# Design review: a nanobody against a MaoC-like dehydratase domain protein

The target is the N-terminal part of a MaoC-like dehydratase domain-containing protein from Candidatus Helarchaeota archaeon.

Target sequence: MDNIIILLKEIDEVLQAISPMKIRVKQKDLIKFYEITQDSEDHYVHDGKEAAISPGYFLTLLAPMATKVMVSILGHQSLPKIRGVIHSKSEINFFKSIAYGVYNLWSRVETLQKKKGKTGNYLVLTFRMSLLNEKEEEVANDIHQFFLRVKEDDN

Starting binder, a nanobody, numbered sequentially along the chain: QVQLVESGGGLVQAGGSLTLSCVASGRIFITVGMGWFRQAPGKEREFVAAIRWPFGTTNYADSVKGRFTISRDDAKNTVYLQMNSLKPEETAVYYCAASDRYTSLDRAESFAYWGQGTQVTVSS

This is the structural model for those sequences.
């Protein structure tokens, strides 16, 4: 963890090896989500072909990729001993209407920062998860951050 | 900030071949597409070819389809343009470009980052 540029390059290689995922946006799953969360279906139209995607539901669609990123980083022998994810944050952006159907989800690293906390150093990994339609247009993304605990002996 | 450096230009006989390279550095992770444009003296810059992430989908100008091939090497952060059966009218400065947005990649406006260009001269 002495050279952040080298570490960022290694993380980029890990993320580039993760294949895009097919993500299905289904009406029944959206209905179930709103029932479970006691959320309004005010954007849901029974006759409509377009989904009323809340940020909360969108995050559930992306969870498999976020999990794959975490597992891939924690399991990689060339990376420092990352002890786990302390915290995560999302910045969700919607660009185009989302019809029910199949999409491709992929991720790319954006930045890596070393930070000093009260109990030792940690890393902030920023990566973008992009939801692409069949024309390879980005309909939405999540600029996602993992706050990573690393094994370090300076405390 | 993405920096792009082209190489591989030069003088070639009509009907010959040439490979251009574009090496990307800096915040290359933000790029979702890269491409080649060219500009002959007294003419507007025109699209040649583009490749996009993650699937490697390519697009070519009609005038070069079948003769030019764009490819990428992610380990080297490099995009290549293999140019075969070159014609004298393809004499131009060739520019590498990169986009950080999922847009149509056959228009110069879609590209935020540009190299300085490499000269290709095709003699008759």
């Amino acid at each position: 963890m002495d050279n952040i540029i080298i570490l960022l390059k290694e993380i980029d290689e890990v993320l580039q090896a993760i294949s895009p995922m097919k993500i299905r946006v289904k009406q029944k799953d959206l209905i179930k989500f709103y029932e479970i969360t006691q959320d309004s279906e005010d954007h849901y139209v029974h006759d409509g072909k377009e989904a009323a995607i809340s940020p909360g539901y969108f995050l559930t669609l992306l969870a498999p990729m976020a999990t794959k990123v975490m597992v891939s980083i924690l399991g990689h022998q060339s990376l420092p001993k990352i002890r786990g994810v302390i915290h995560s944050k999302s910045e969700i952006n919607f660009f185009k209407s989302i019809a029910y159907g199949v999409y491709n989800l992929w991720s790319r690293v954006e930045t890596l920062q070393k930070k000093k906390g009260k109990t030792g150093n940690y890393l902030v990994l920023t990566f973008r998860m992009s939801l692409l339609n069949e024309k390879e247009e980005e309909v939405a993304n999540d600029i996602h951050q993992f706050f990573l605990r690393v094994k370090e002996d300076d405390n | 900030q993405v920096q792009l450096v082209e190489s591989g230009g030069g003088l070639v006989q009509a009907g010959g071949s040439l490979t251009l390279s574009c090496v990307a550095s800096g915040r290359i992770f933000i790029t979702v597409g890269m491409g080649w444009f060219r500009q002959a003296p007294g003419k507007e810059r025109e699209f040649v070819a583009a490749i996009r992430w993650p699937f490697g989908t390519t697009n070519y100008a009609d005038s070069v389809k079948g003769r030019f091939t764009i490819s990428r090497d992610d380990a080297k952060n490099t995009v290549y343009l293999q140019m075969n059966s070159l014609k004298p009218e393809e004499t131009a400065v060739y520019y590498c470009a990169a986009s950080d947005r999922y847009t149509s990649l056959d228009r110069a406006e879609s590209f935020a980052y540009w190299g300085q260009g490499t000269q290709v001269t095709v003699s008759s």

The structures described here are modelled, and every effect is judged by how a structure prediction model scored the interface; nothing was measured.

1. The first design changed the starting binder at three positions: F29E in CDR1, W53Y in CDR2 and Y102N in CDR3. Together the swaps were predicted to weaken binding greatly, and the starting binder remained the best design so far. In it, F29 packed against the target's L8, D12 and V109, W53 lay against the target's W106, and Y102 hydrogen-bonded to W106 while also packing on L132 and E138. The model could not place the altered binder reliably, so its new contacts are unknown. One likely problem is charge: E29 would bring a negative side chain close to the target's acidic D12.

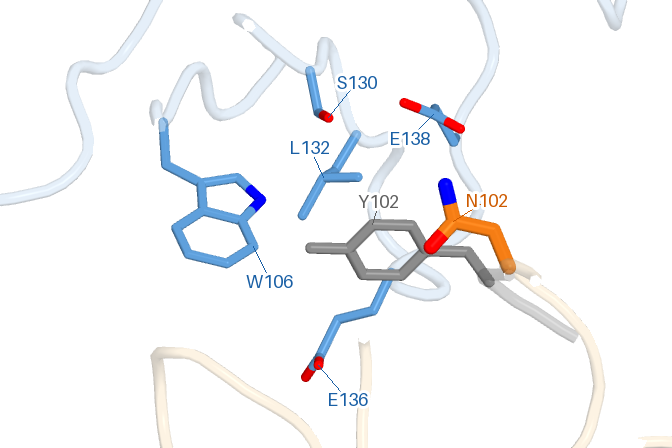
Close-up of Y102N laid onto the earlier design's pose, with the old side chain in gray, the new one in orange and target residues, including W106, L132 and E138, in blue. Each close-up shows one of several predicted models, with close polar atoms joined by dashes; the discussion ignores those that don't recur across predictions.

2. The next design paired W53R in CDR2 with A112D, near the end of CDR3. The predicted effect was positive, a plain gain, and both swaps were carried forward. R53 kept the packing on the target's W106 that W53 had provided, perhaps because a positively charged side chain can also sit favorably against an aromatic ring. Neither A112 nor D112 had a steady contact with the target. Elsewhere, the binder's V32 now packed on the target's W106 and R108, while Y102 lost its hydrogen bond to W106. The two swaps were not tested apart.

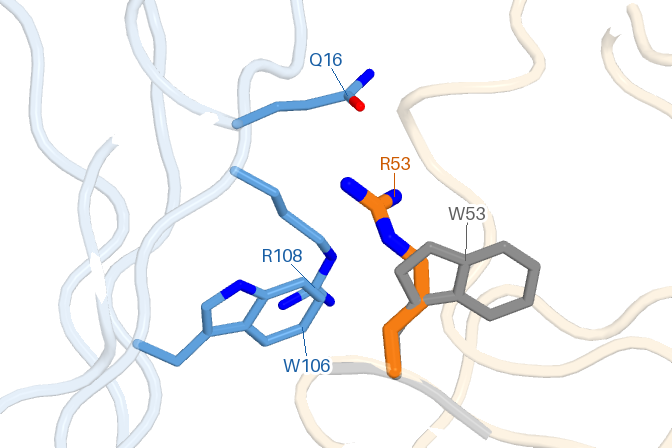
Close-up of W53R, with the target's Q16, W106 and R108.

3. This design joined V32D in CDR1, R52T in CDR2 and Y102P in CDR3. Binding was predicted to weaken greatly, so the best design so far stood. There, V32 touched the target's W106 and R108, the side chain of R52 hydrogen-bonded to the backbone of E136, and Y102 packed on W106, L132 and E138. No dependable placement emerged for the new trio. Threonine lacks arginine's positive charge, which probably suited the acidic E136, but the fault cannot be pinned on one swap.

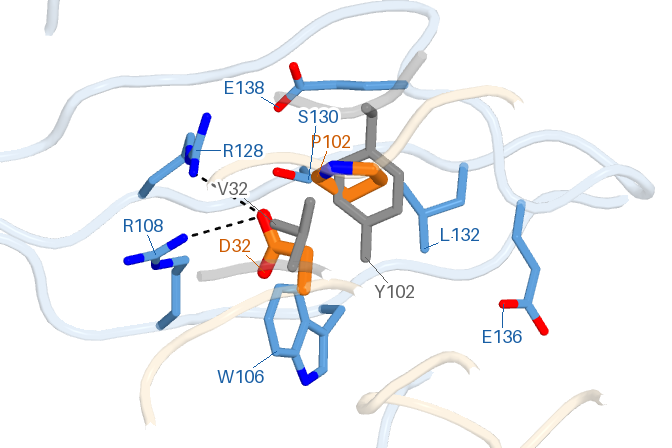
Close-up of Y102P and V32D, with target residues including W106, R108, L132 and E138.

4. G33P in CDR1, R52T in CDR2 and R107K in CDR3 came next. The predicted effect was strongly negative, and nothing was carried forward. Only R52 had a steady hold on the target, through E136; G33 and R107 had none. Because the modelled position was unreliable, the fate of the E136 contact is unclear. Proline is far more rigid than glycine, so P33 may have disturbed the shape of CDR1, though the grouping leaves this unproven.

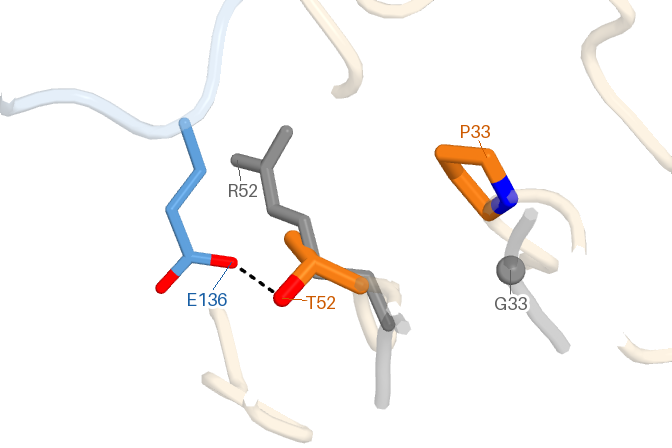
Close-up of R52T and G33P, with the target's E136.

5. Here V32D and Y102P were tried as a pair, leaving R52 in place. Binding was again predicted to weaken greatly, and the best design so far was kept. Restoring R52 was therefore not enough to rescue the other two swaps. V32 had been resting on the target's W106 and R108, and Y102 on W106, L132 and E138. The contacts do not explain the failure: a negative D32 near the positive R108 should attract, yet the model found no trustworthy arrangement.

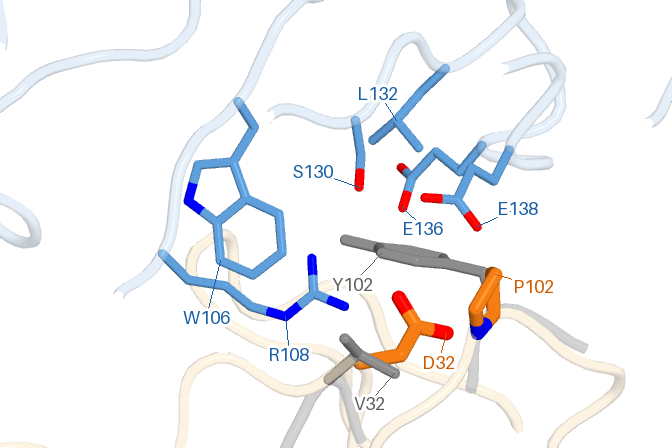
Close-up of Y102P and V32D laid onto the earlier design's pose, with target residues including W106, R108 and L132.

6. R53Y and P54A in CDR2 were combined with Y102F in CDR3. The design was predicted to weaken binding by a wide margin and was dropped. R53 had packed on the target's W106, P54 on P20 and W106, and Y102 on W106, L132 and E138. Y102F is a mild change, removing only a hydroxyl group. Alanine is smaller than proline, so A54 probably covered less of P20 and W106, but the uncertain model cannot confirm that.

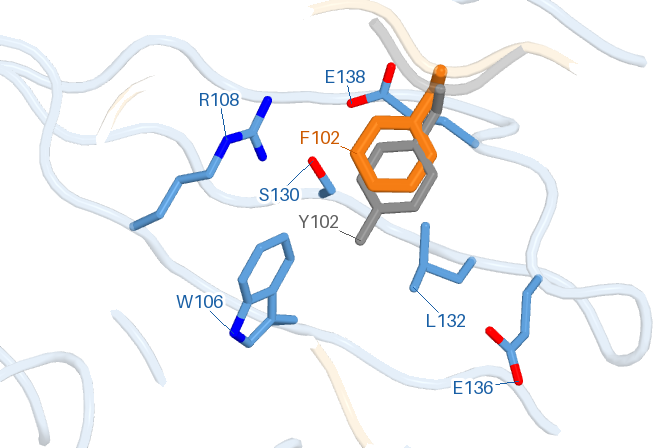
Close-up of Y102F laid onto the earlier design's pose, with target residues including W106, L132 and E138.

7. This design carried V32P in CDR1 with R52L and P54R in CDR2. The predicted effect was negative and large, leaving the best design so far unchanged. All three positions faced the target: V32 at W106 and R108, R52 at E136, and P54 at P20 and W106. The replacement contacts could not be read with confidence. Leucine can neither form a side-chain hydrogen bond nor offer a positive charge, so L52 likely gave up what R52 had supplied at E136.

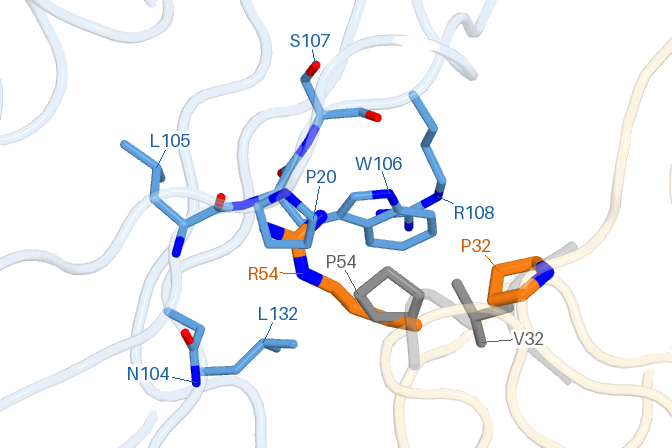
Close-up of P54R and V32P laid onto the earlier design's pose, with target residues including P20, W106 and R108.

8. Two neighbors in CDR3 were changed together, Y102P and T103K. Binding was predicted to weaken greatly, and neither swap was kept. Y102 had packed on the target's W106, L132 and E138, whereas T103 had no steady contact. Nothing in these contacts accounts for so large a loss. A positive K103 might even be expected to suit the acidic stretch E136 to E138, but the binder's modelled position was too uncertain to show whether it did.

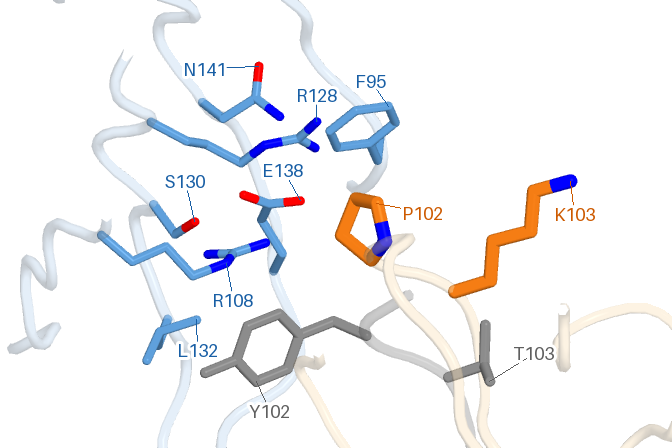
Close-up of Y102P and T103K, with target residues including F95, L132 and E138.

9. R52H and F55N in CDR2 were joined by Y102R in CDR3. The predicted effect was strongly negative, and the best design so far held its place. R52 had been bound to E136, F55 had packed on the target's P20, N104 and E136, and Y102 had covered W106, L132 and E138. What replaced these contacts could not be resolved. Asparagine is smaller and more polar than phenylalanine, so N55 was probably a poorer partner for the nonpolar P20.

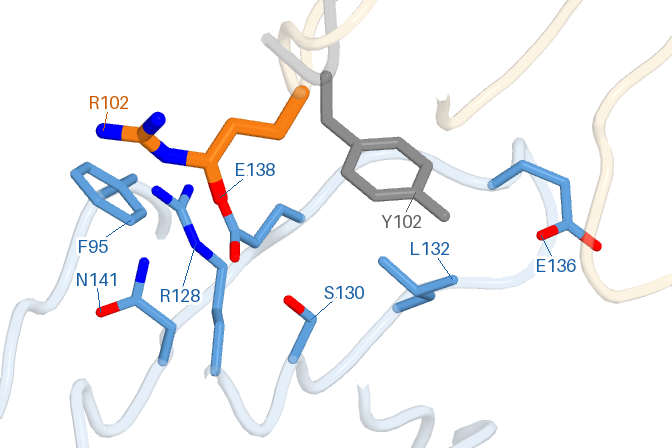
Close-up of Y102R, with target residues including L132, E136 and E138.

10. R53Y in CDR2 was tried with D100E and Y102K in CDR3. This design, too, was predicted to weaken binding greatly and was set aside. R53 had packed on the target's W106 and Y102 on W106, L132 and E138, while D100 was only marginally in reach of R108. D100E keeps the negative charge and adds length. K102 may have been costly because it puts a charge near the nonpolar L132, although E138 could partly offset that. The model gave no firm placement.

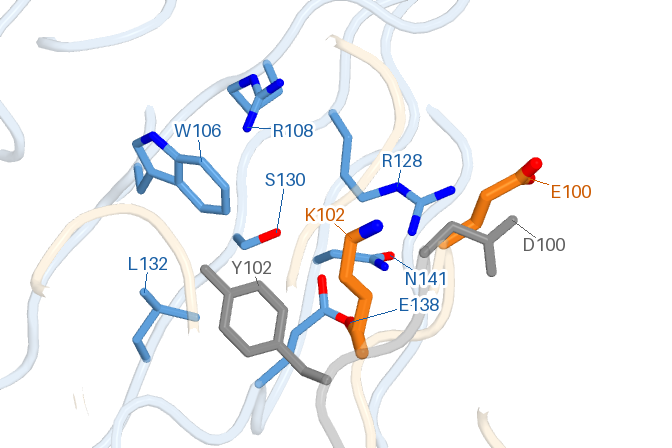
Close-up of Y102K and D100E, with target residues including W106, R108, L132 and E138.

11. R52T and Y102P were tested as a pair. Binding was predicted to weaken, plainly but not drastically, so neither was carried forward. This time the contacts were readable. T52 still hydrogen-bonded to the target's E136, and P102 formed a backbone-to-backbone hydrogen bond with E138, but position 102 no longer packed on W106 or L132. P54 also lost P20, and T57 lost its packing on E136. The backbones of I30 and D100 gained hydrogen bonds to R108, which probably did not repay the lost packing. Adding V32D to this same pair, as in design 3, had given a much worse prediction.

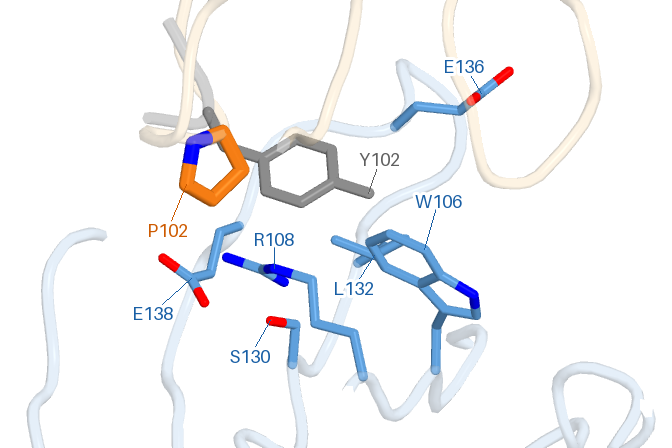
Close-up of Y102P, with target residues including W106, L132 and E138.

12. R52S and R53W in CDR2 were combined with F111Y in CDR3. The predicted effect was negative and large, and the best design so far stayed as it was. R53W restored the tryptophan of the starting binder, at a position packed on the target's W106. F111 had no steady contact with the target. Serine is much shorter than arginine and uncharged, so S52 probably could not replace R52 at E136. With no reliable pose, the share of each swap remains open.

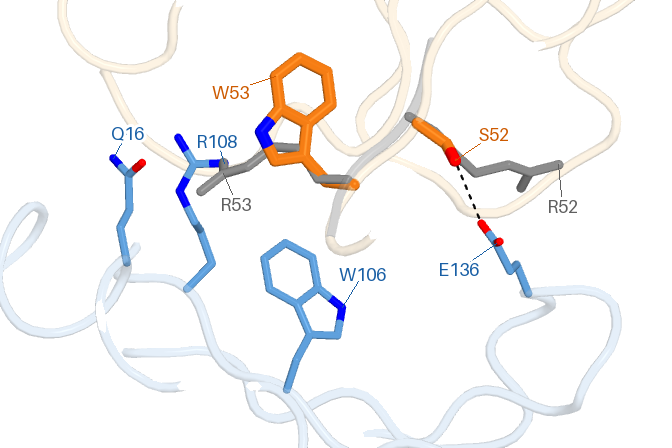
Close-up of R53W and R52S, with target residues including W106, R108 and E136.

13. This design brought together R52H and F55V in CDR2 and D100Y in CDR3. It was predicted to weaken binding greatly, and no swap was retained. R52 had held E136, F55 had packed on P20, N104 and E136, and D100 had come just within range of the target's R108. Valine is nonpolar like phenylalanine but smaller, so V55 likely filled less of the space beside P20. The modelled interface was too unsure to test this.

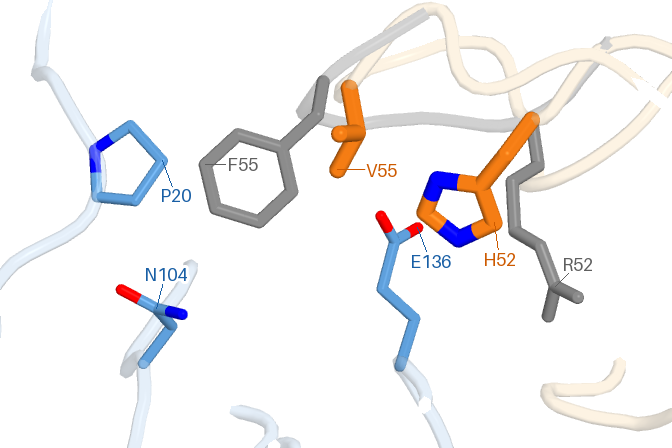
Close-up of F55V and R52H laid onto the earlier design's pose, with the target's P20, N104 and E136.

14. Two CDR1 swaps, R27F and F29E, were made together. Binding was predicted to weaken greatly, and both were discarded. The side chain of R27 had hydrogen-bonded to the backbone of the target's E110, while F29 had packed on L8, D12, V109 and E110. Phenylalanine has no side-chain group able to keep that hydrogen bond, a probable cost at position 27. The new contacts could not be established, nor could the two effects be separated.

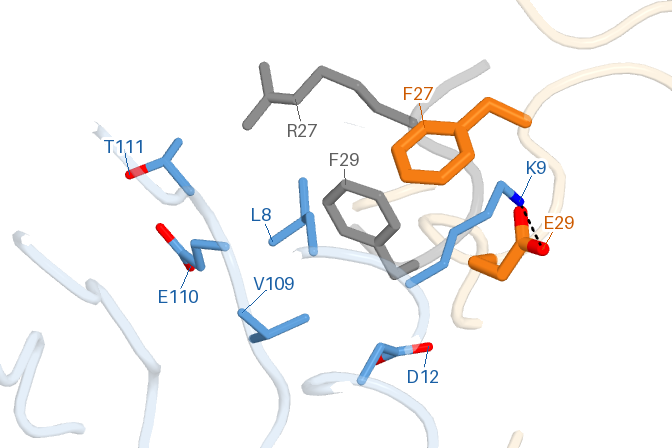
Close-up of F29E and R27F, with target residues including L8, D12, V109 and E110.

15. Three CDR3 swaps were combined: Y102P, T103K and L105Y. The predicted effect was positive, a plain gain, and all three were carried forward alongside R53 and D112. P102 packed on the target's L132 and E138 and made a backbone-to-backbone hydrogen bond with E138. K103 came only loosely near E136 and E137, S104 gained a hydrogen bond to E137, and R52 lost its bond to the E136 backbone. Design 8 had the same swaps without L105Y, so that swap made the difference here. Since Y105 had no steady target contact, it may have acted by supporting the loop.

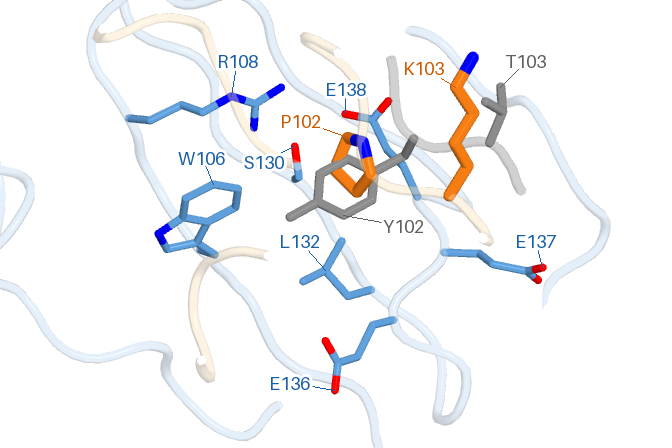
Close-up of Y102P and T103K, with target residues including L132, E136, E137 and E138.

16. T31I and V32D in CDR1 were joined with F111Y in CDR3. Binding was predicted to strengthen greatly, and all three swaps were carried forward. D32 kept V32's packing on the target's W106 and R108 and added salt bridges to R108 and R128, a likely benefit of placing a negative charge near two positive ones. I30 gained packing and a backbone hydrogen bond at R108. The side chain of R52 exchanged its salt bridge with E136 for a hydrogen bond to the backbone of K135. Positions 31 and 111 had no steady target contact before or after, so their share is unknown.

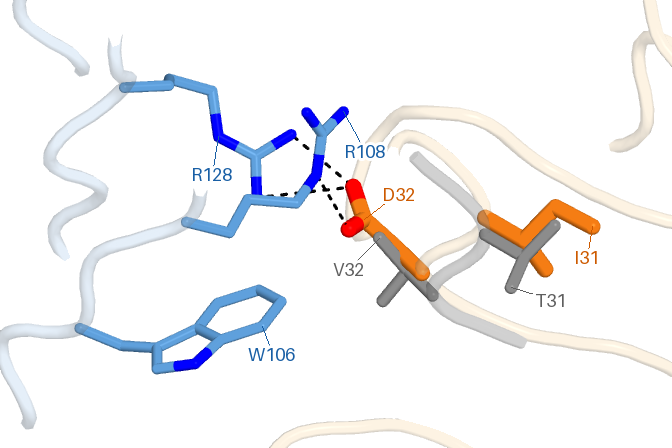
Close-up of V32D and T31I, with the target's W106, R108 and R128.

This last design was the best overall, with a confidently modelled interface and predicted binding far stronger than the starting binder's.

Final binder sequence: QVQLVESGGGLVQAGGSLTLSCVASGRIFIIDGMGWFRQAPGKEREFVAAIRRPFGTTNYADSVKGRFTISRDDAKNTVYLQMNSLKPEETAVYYCAASDRPKSYDRAESYDYWGQGTQVTVSS

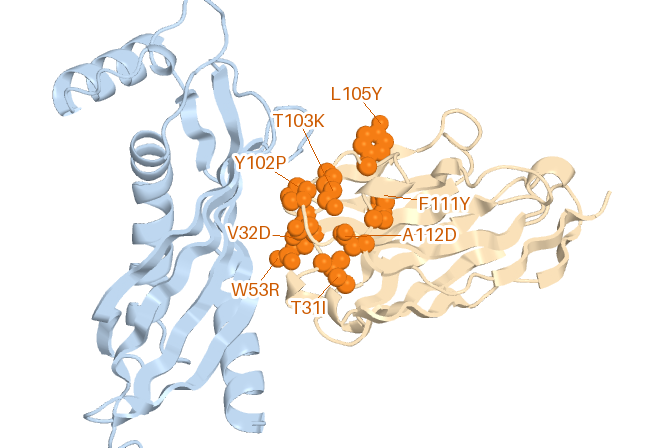
The whole final complex, with the target in pale blue, the binder in pale orange and the side chains that differ from the start as orange spheres.

What this target wants from a binder, as far as the predictions show, is charge matched to its charged patches and snug packing around W106, P20 and L132.

In CDR1, the predictions favor an aromatic F29 against L8 and V109, with R27 holding the E110 backbone. A negative charge at 29 is best avoided: F29E appeared only in losing designs, though always with other swaps. At 32, aspartate suits R108 and R128, but only in the right setting, since V32D lost when paired with Y102P before K103 and Y105 were present.

In CDR2, the favored set is R52 near K135 and E136, R53 on W106, P54 on P20, W106 and L132, and F55 on P20 and N104. Every replacement tried for R52, P54 or F55 sat in a losing design, but never alone. R53 succeeded despite its like charge near R108, while tyrosine at 53 lost each time, also in company. T57, which was never varied, bonded to E136.

In CDR3, D100 met R108 and R128 through its backbone, and R101 formed a salt bridge with E138. P102 is favored only alongside K103 and Y105; without that pair it lost, and asparagine, phenylalanine, arginine and lysine at 102 lost in mixed designs. S104 added a hydrogen bond to E137. Finally, positions without target contact still deserve attention, as L105Y showed.